Reshaping a nanobody against a DUF3630 family protein

The nanobody covers a patch made mostly of loops on its target, a DUF3630 family protein from Gammaproteobacteria. The patch includes the start of the chain, exposed tryptophans, an acidic stretch running into a strand, a glutamine-bearing loop and the edge of a helix. All structures here are computed, and each outcome reflects a predicted interface rather than a measured affinity.

Target sequence: MSWMPISKDALENEIASQCKDISDEELAYFNKIRVPLESVKIERWGNTESGFVVAKVGATIIFYEDIEEGFEITELNEQGAISDYGASQFTLQQVINQLRASTS

Starting nanobody: QVQLQESGGGLVQAGGSLRLSCAASGSTGIFRRMGWYRQAPGKQREFVAISKDEYTFYAGSVKGRFTISRDNAKNTVYLQMNSLEPEDTAVYYCNVKRDRVRYWGQGTQVTVSA

Computed backbone of the complex, before any changes:
């Protein structure tokens, strides 16, 4: 069976679960920056697959790297795809705190 | 409490091979996802390979040369590295995730000389 990226419903459940692990202040910030899950192309490890943008702050986007099972912070390339990101494997809380620190 | 111990690193000439091992202790279950990452001096940590359920994934730069495998009875993940190149020089870390907690090993140095 070929690999299948995370479904929208499964990702929504993952996000909801992680929202239970953060403070009210952190949740308020996430609700300010989150977007309805937006399907995008991910160019990773020699393949083009689909995934979801979860939040945006200006040109910065947050997406869930479903193979590594963590959030990443990057920008879309000129084709509107995700193609250059680190191996951070952030929790939702870590992403929120990273973005709050960089915007203060 | 999960603890990870990498081993098998060393100095090898280009074209050579090494086999890394990472044993997990302090856990009573099978890890669904075990992986290898590496960090060269002055660079960010990068993905190398992941074993996740029945699937394996490789960074493009190592595909065809590296093979990840595991022994669930020993809670151990392996990385067979063939046709090594100087750019493979890095500290290699194993990583496992359970219940949203990530565990990293201390790393093992791999040095590939020309």
């Amino acid at each position: 069976m070929s690999w299948m990226p995370i479904s929208k419903d499964a990702l929504e459940n993952e996000i909801a679960s992680q929202c239970k692990d953060i403070s009210d202040e952190e949740l308020a910030y996430f609700n300010k920056i989150r977007v309805p899950l937006e399907s995008v192309k991910i160019e990773r490890w020699g393949n083009t697959e689909s995934g979801f943008v979860v939040a945006k702050v200006g040109a910065t986007i947050i997406f869930y790297e479903d193979i590594e099972e963590g959030f990443e912070i990057t920008e879309l390339n000129e084709q509107g795809a995700i193609s250059d990101y680190g191996a951070s494997q952030f929790t939702l809380q870590q992403v929120i705190n990273q973005l709050r620190a960089s915007t203060s | 409490q999960v603890q990870l111990q990498e081993s098998g690193g060393g100095l090898v000439q280009a074209g050579g091979s090494l086999r890394l091992s990472c044993a997990a202790s302090g856990s009573t279950g099978i890890f669904r996802r075990m992986g290898w990452y590496r960090q060269a001096p002055g660079k960010q940590r990068e993905f190398v390979a992941i074993s996740k359920d029945e699937y394996t994934f490789y960074a493009g730069s190592v595909k065809g040369r590296f093979t990840i495998s595991r022994d669930n009875a020993k809670n151990t993940v392996y990385l067979q590295m063939n046709s090594l190149e100087p750019e493979d020089t890095a500290v290699y870390y194993c990583n496992v995730k359970r219940d949203r907690v990530r565990y990293w090993g201390q790393g093992t140095q791999v040095t590939v000389s020309a």

Residues are numbered sequentially along each chain, without an antibody numbering scheme. Replacements are always in the binder. Each mutant is compared with the parent sequence, the best design so far.

1. In CDR2, Tyr55 rests on the target's Met1, Ser2 and Trp3, and Phe57 on its Trp3, Trp45 and Ile67. Does Tyr55Gly/Phe57Trp favour or disfavour predicted binding?

Result: It does neither, and the parent sequence stays. Gly55 only grazes Trp3, while Trp57 keeps the old partners. New contacts from binder Lys52 to Ile67 and binder Asp53 to Trp3 may offset the lost ring.

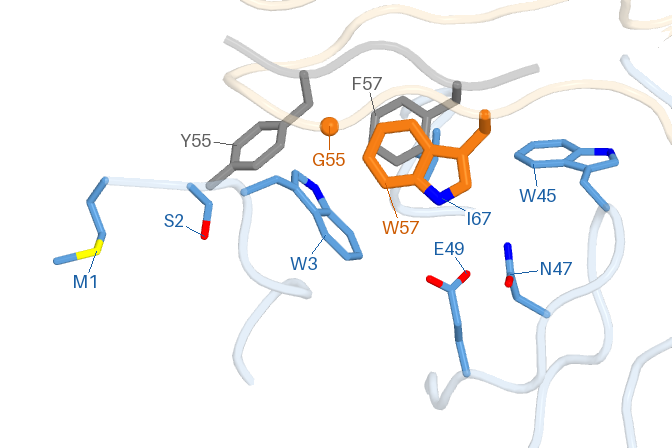
Tyr55Gly/Phe57Trp near target Trp3, Trp45 and Ile67, with old side chains gray, new ones orange and target residues blue. The close-ups each come from a single predicted structure, whose polar contacts are dashed; some don't hold up in repeat predictions, and the text doesn't count them.

2. In CDR3, Asp99 has no steady partner, while Arg100 forms a salt bridge with target Glu14, hydrogen-bonds to Ser17 and touches Gln18. Does Asp99Gly/Arg100Tyr make this a weaker predicted binder?

Result: Yes, weaker, so it is dropped. The mutant cannot be placed reliably on the target. Losing the arginine's polar contacts is one possible cause.

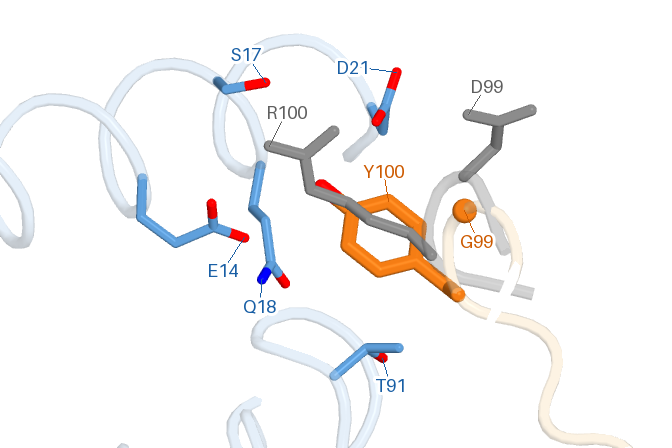
Asp99Gly/Arg100Tyr near target Glu14, Ser17 and Gln18.

3. Arg100Ile changes only that arginine, which reaches target Glu14, Ser17 and Gln18. Does the mutant lose or gain predicted affinity?

Result: It loses predicted affinity and is set aside. Its placement is again uncertain, suggesting that this particular parent sequence relies on Arg100.

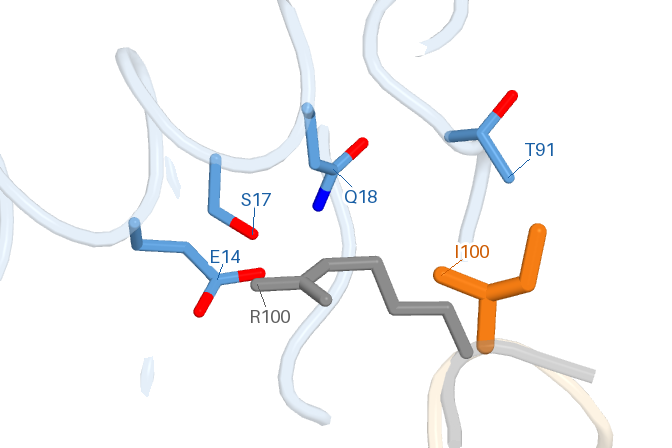
Arg100Ile near target Glu14, Ser17 and Gln18.

4. Lys52 in CDR2 lies against target Trp3, hydrogen-bonds to the Asp66 backbone and forms a salt bridge with Glu69. Asn95 in CDR3 just brushes Gln89. Is the binder predicted to bind better with Lys52Tyr/Asn95Thr?

Result: No, far worse, and the parent sequence stands. No dependable binding position emerges. Tyrosine lacks the charge that suits this acidic stretch, a likely cause, although Thr95 may contribute.

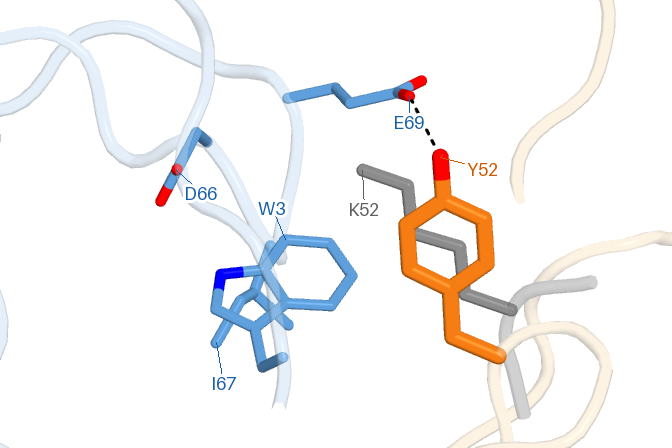
Lys52Tyr near target Trp3, Asp66 and Glu69.

5. Tyr58 in CDR2 grazes target Trp45, and Arg102 in CDR3 hydrogen-bonds to Gln89, including its backbone. Consider Tyr58Val/Arg102Phe. Does it raise, lower or preserve predicted binding?

Result: It roughly preserves it and is not adopted. Val58 still grazes Trp45, Phe102 lies against Glu69 and Gln89, and binder Arg32 loses its salt bridge to Glu69. The ring's contact may compensate for the lost bonds.

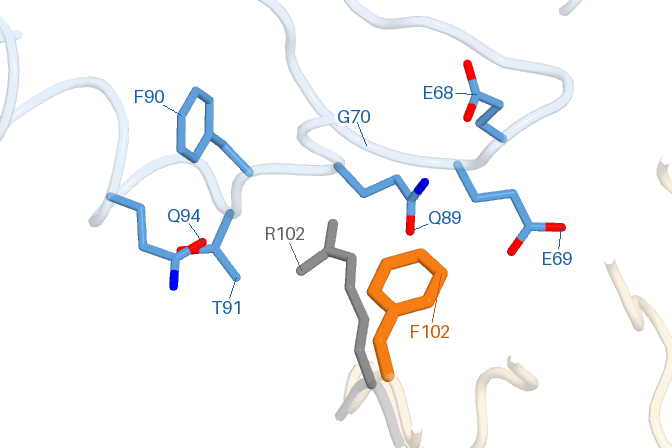
Arg102Phe near target Glu69 and Gln89.

6. Lys52 and Arg100 form salt bridges with target Glu69 and Glu14, respectively. Does Lys52Ser/Arg100Asn favour or disfavour predicted binding?

Result: It strongly disfavours it and is discarded. The model finds no convincing arrangement. Both new side chains are short and neutral, so the missing bridges are plausible causes, though their shares cannot be separated.

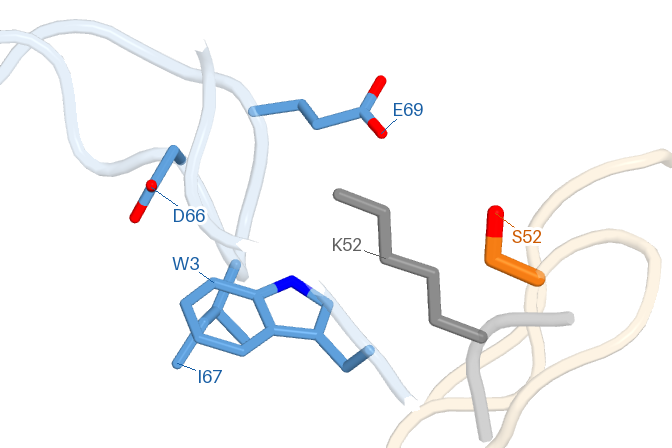
Lys52Ser near target Trp3, Asp66 and Glu69.

7. Tyr55Phe removes the hydroxyl from the ring lying on target Met1, Ser2 and Trp3. Does it weaken predicted binding?

Result: No, it is about unchanged, and Tyr55 stays. Phe55 still meets Ser2 and Trp3, so the hydroxyl and the Met1 contact appear to add little here.

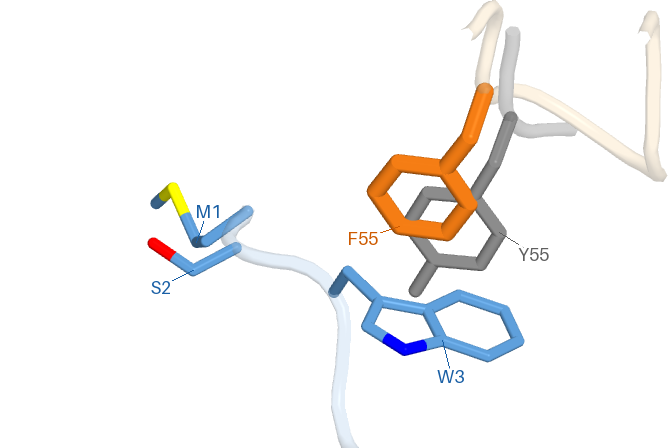
Tyr55Phe near target Met1, Ser2 and Trp3.

8. Arg33 in CDR1 lies along target Glu68 and Glu69 and hydrogen-bonds to the Glu68 backbone and to Gln89. Does Arg33Leu lose or gain predicted affinity?

Result: It makes a large predicted gain and becomes the parent sequence. Leu33 touches both glutamates without the hydrogen bonds. Binder Tyr37 now rests on Gln89, while Arg102 loses its bond to that residue's backbone. Glutamates have nonpolar stems, and a compact leucine may fit against them better than a long arginine.

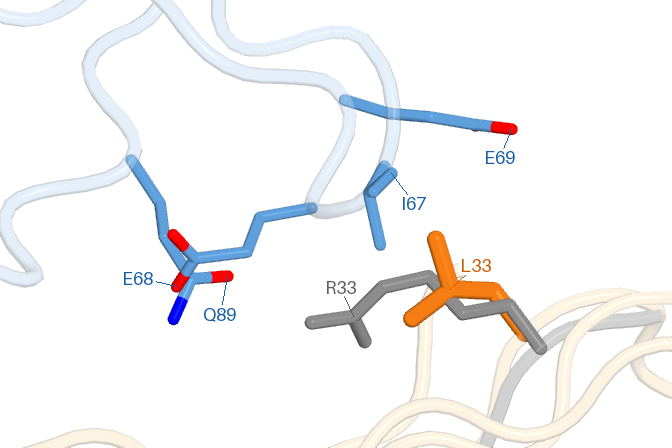
Arg33Leu near target Glu68, Glu69 and Gln89.

9. Ile50 in CDR2 touches target Ile67 and Glu68. Arg102 now hydrogen-bonds to Gln89 and to the backbone of Glu68 and Glu69. Is predicted binding better with Ile50Leu/Arg102His?

Result: Yes, better, and both replacements carry forward. Leu50 keeps Ile67, while His102 keeps the backbone bonds and leans on Gln89. Binder Arg45 gains a bond to the Ala87 backbone, and Lys97 loses one to that of Glu69. The binder may sit more comfortably, but neither replacement can be credited alone.

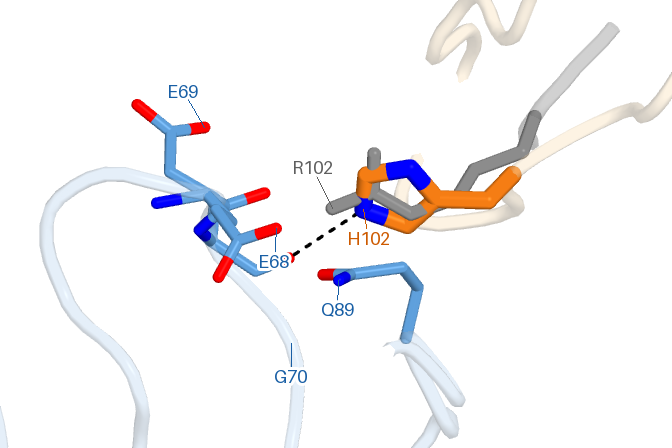
Arg102His near target Glu68, Glu69 and Gln89.

10. Asn95 has no steady contact, and Arg100 still reaches target Glu14, Ser17 and Gln18. Consider Asn95Phe/Arg100Pro. Does it raise, lower or preserve predicted binding?

Result: It lowers it sharply and is dropped. Phe95 skims Gln89, and Pro100 trades the helix contacts for Thr91. The bond to the Glu69 backbone passes from binder His102 to Lys97, hinting that proline or the bulky ring distorts CDR3.

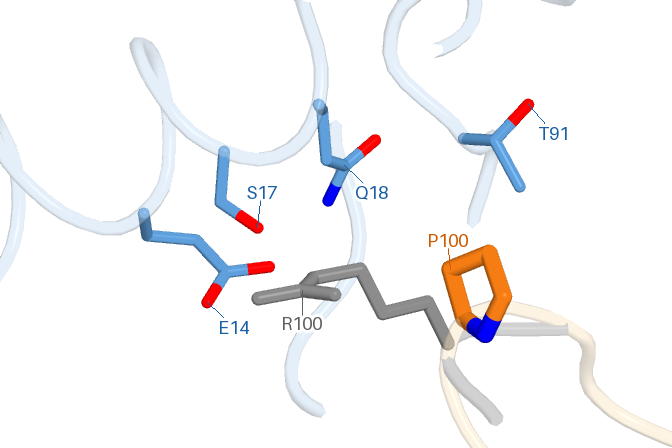
Arg100Pro near target Glu14, Gln18 and Thr91.

11. Phe57 sits against target Trp3, Trp45 and Ile67, while Asn95 lacks a steady partner. Does Phe57Trp/Asn95Leu favour or disfavour predicted binding?

Result: It disfavours it, so the parent sequence remains. Trp57 keeps the same partners and Leu95 grazes Gln89. Binder Arg45 and His102 lose bonds to the Ala87 and Glu69 backbones, respectively, despite gains by Lys52 and Lys97. Since mutant 1 tolerated Trp57, suspicion falls tentatively on Leu95.

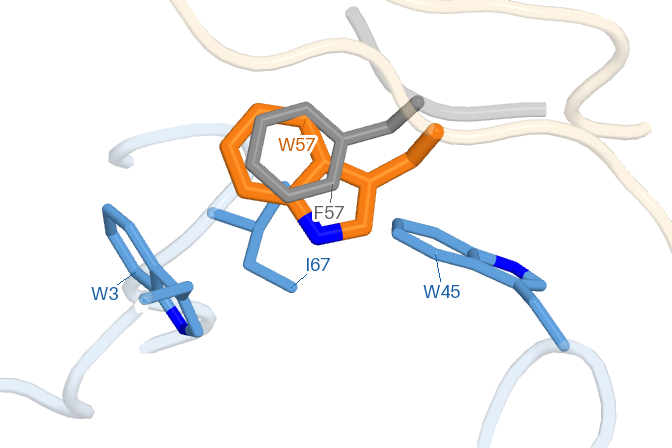
Phe57Trp near target Trp3, Trp45 and Ile67.

12. In the current model, Leu33 touches target Glu69 and Tyr55 touches Trp3. Does Leu33Ala/Tyr55Trp make a weaker predicted binder?

Result: Yes, much weaker, and it is not kept. Trp55 spreads over Met1, Ser2 and Trp3, and binder His102 gains a bond to Gln89, but Ala33 makes no lasting contact. Alanine is probably too small to fill leucine's place.

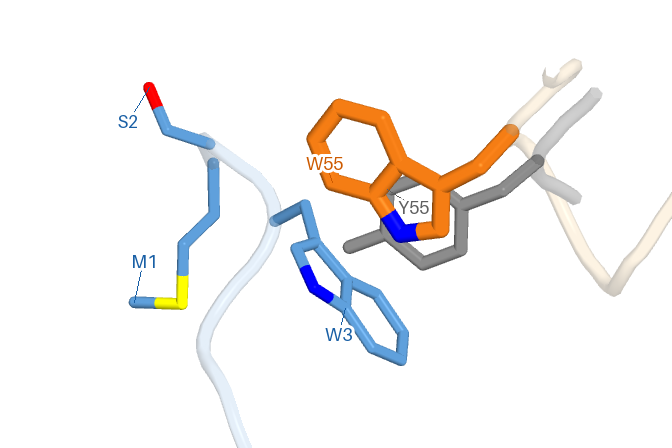
Tyr55Trp near target Met1, Ser2 and Trp3.

13. Leu50 contacts target Ile67, while His102 bonds to the backbone of Glu68 and Glu69 and touches Gln89. Does Leu50Ser/His102Gly lose or gain predicted affinity?

Result: It loses predicted affinity and is discarded. Ser50 hardly reaches Ile67, Gly102 has no steady partner, and binder Lys97 loses a salt bridge to Glu69. New bonds from binder Asn95 and Lys97 apparently cannot make up for the smaller side chains.

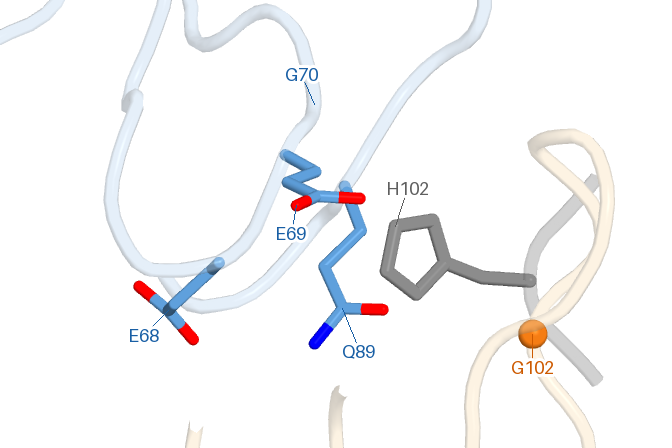
His102Gly near target Glu68, Glu69 and Gln89.

14. Asp99 still lacks a steady partner, and Arg100 holds target Glu14, Ser17 and Gln18. Is the binder predicted to bind better with Asp99Gly/Arg100Ile?

Result: Yes, better, giving a new parent sequence. Gly99 makes no steady contact, and Ile100 settles against Gln18 and Thr91. Isoleucine alone scored worse in mutant 3, so glycine's flexibility, the replacements adopted since, or both may allow this nonpolar contact to substitute for the salt bridge.

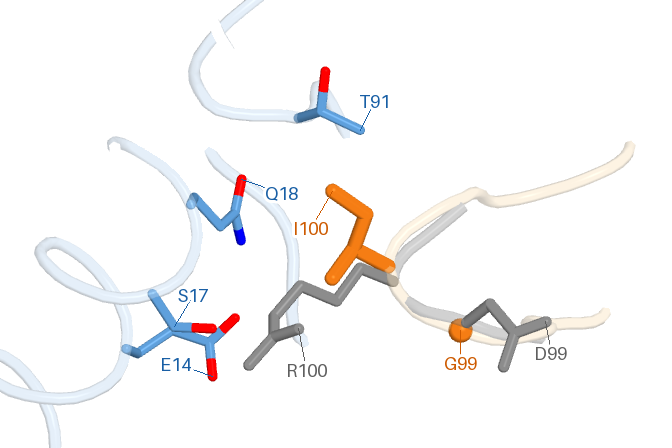
Asp99Gly/Arg100Ile near target Glu14, Gln18 and Thr91.

15. Tyr55 covers target Met1, Ser2 and Trp3, and Val101 in CDR3 brushes Thr91. Consider Tyr55Asp/Val101Thr. Does it raise, lower or preserve predicted binding?

Result: It raises it, and both replacements are kept. Asp55 retains the old partners and adds hydrogen bonds to Ser2 and to the backbone of Ser2 and Trp3. Thr101 still only brushes Thr91. A carboxylate suits exposed backbone amides, making Asp55 the likelier contributor, though it is not tested alone.

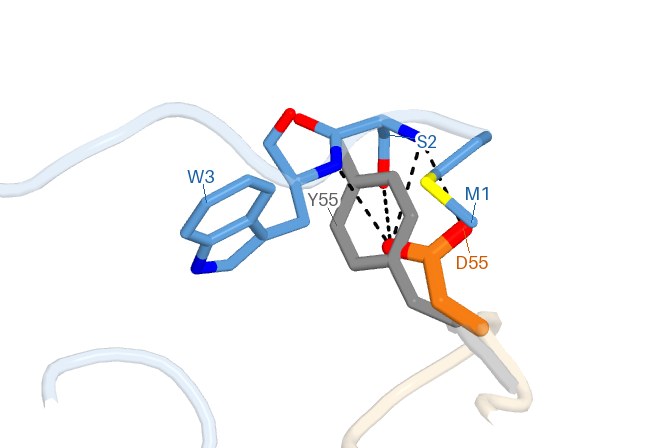
Tyr55Asp near target Met1, Ser2 and Trp3.

16. Leu33 rests on target Glu68 and Glu69. Lys52 touches Trp3, forms a salt bridge with Glu69 and bonds to the backbone of Asp66 and Ile67. Does Leu33Asn/Lys52Ser favour or disfavour predicted binding?

Result: It strongly disfavours it, leaving the parent sequence unchanged. The complex cannot be modelled with confidence, perhaps because the acidic stretch loses both its nonpolar cover and a charged partner.

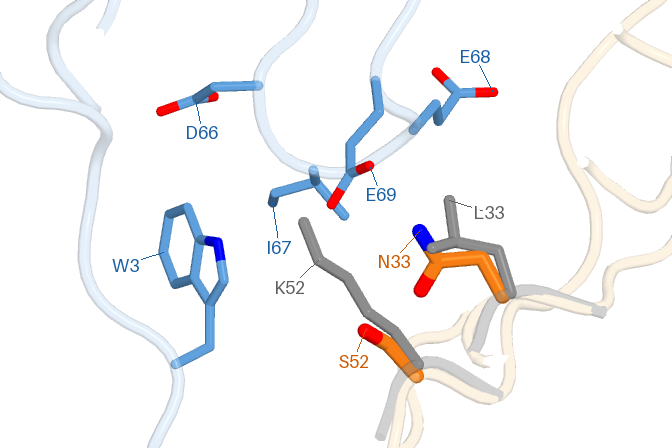
Leu33Asn/Lys52Ser, laid onto the earlier design's pose, near target Asp66, Glu68 and Glu69.

17. Leu33 touches target Glu68 and Glu69, while Phe57 meets Met1, Trp3, Trp45 and Ile67. Does Leu33Phe/Phe57Leu weaken predicted binding?

Result: Yes, greatly, and it is dropped. No trustworthy placement is found. Phe33 may crowd the glutamates, or Leu57 may cover the tryptophans less well than a ring.

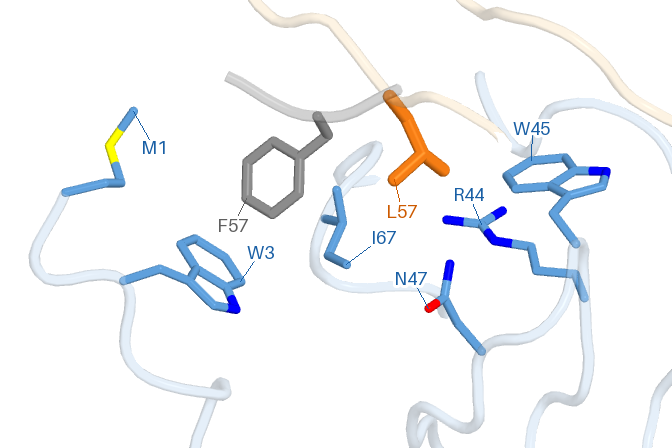
Phe57Leu near target Trp3, Trp45 and Ile67.

18. Lys52 engages target Trp3, Asp66, Ile67 and Glu69, whereas Tyr58 only skims Trp45. Does Lys52Tyr/Tyr58Glu lose or gain predicted affinity?

Result: It suffers a large predicted loss and is set aside. Its position is unresolved. Losing the lysine is again the likely cause, although Glu58 also brings negative charge toward an acidic target.

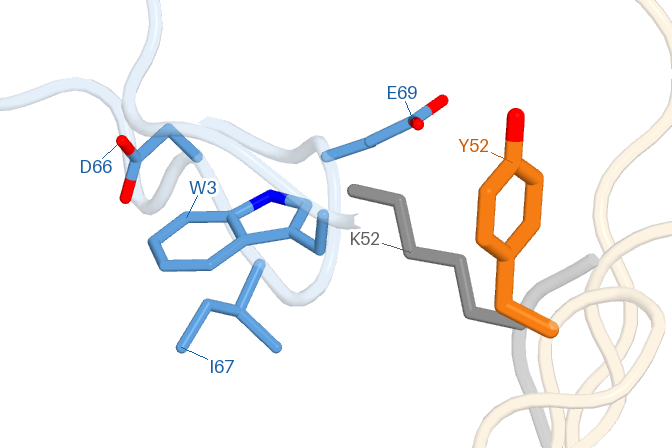
Lys52Tyr, laid onto the earlier design's pose, near target Trp3, Asp66 and Glu69.

19. Asp55 hydrogen-bonds to target Ser2 and Trp3, and His102 to the backbone of Glu68 and Glu69. Is predicted binding better with Asp55Tyr/His102Lys?

Result: No, worse, so the parent sequence stays. Lys102 keeps the backbone bonds and adds a bond to Gln89, but Tyr55 touches without hydrogen bonding. Binder Gln44 and Arg45 also lose a contact with Gly86 and a backbone bond with Ala87, respectively. These losses probably outweigh the gains.

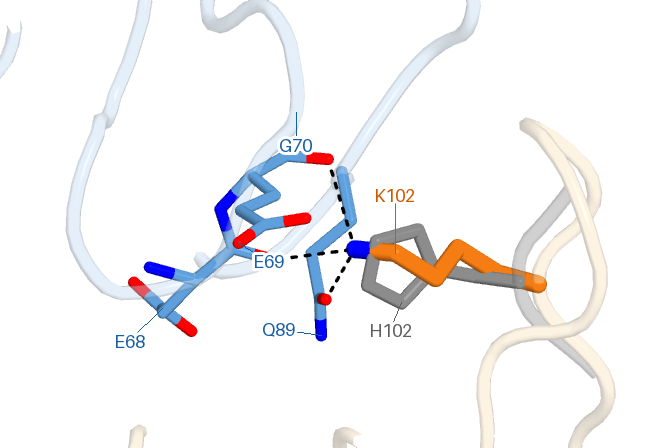
His102Lys near target Glu68, Glu69 and Gln89.

The best design is mutant 15, which carries Arg33Leu/Ile50Leu/Tyr55Asp/Asp99Gly/Arg100Ile/Val101Thr/Arg102His. Its interface is confidently modelled, and it is predicted to bind far better than the starting nanobody.

Final nanobody: QVQLQESGGGLVQAGGSLRLSCAASGSTGIFRLMGWYRQAPGKQREFVALSKDEDTFYAGSVKGRFTISRDNAKNTVYLQMNSLEPEDTAVYYCNVKRGITHYWGQGTQVTVSA

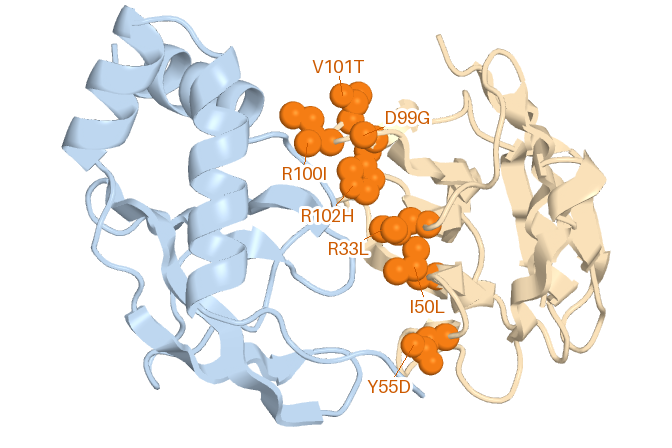
The whole final complex, with the target pale blue, the binder pale orange and side chains that differ from the start as orange spheres.

The predictions favour a binder centred on the target's stretch from Asp66 to Glu69. Binder Arg32, Lys52 and Lys97 supply positive charge to Glu69, and His102 bonds to the nearby backbone. Position 33 does best with leucine, a medium nonpolar side chain against the glutamates.

Around this centre, the models favour an aromatic ring at 57 against target Trp3, Trp45 and Ile67, leucine at 50 against Ile67, and aspartate at 55 to accept hydrogen bonds from the start of the chain. Ile100 suits Gln18 and Thr91, but its benefit appears only alongside Gly99 and the earlier replacements. Framework residues Tyr37, Gln44, Arg45, Phe47 and Trp104 complete the interface, chiefly at target Trp45, Glu68 and the loop from Gly86 to Gln89.

The predictions argue most strongly against replacing Lys52, since every mutant lacking it fares far worse. They also discourage alanine, asparagine or phenylalanine at 33, bulky nonpolar residues at 95, proline at 100, and shrinking 50 and 102 together. All these warnings come from paired replacements, so the blame on any single position remains an inference.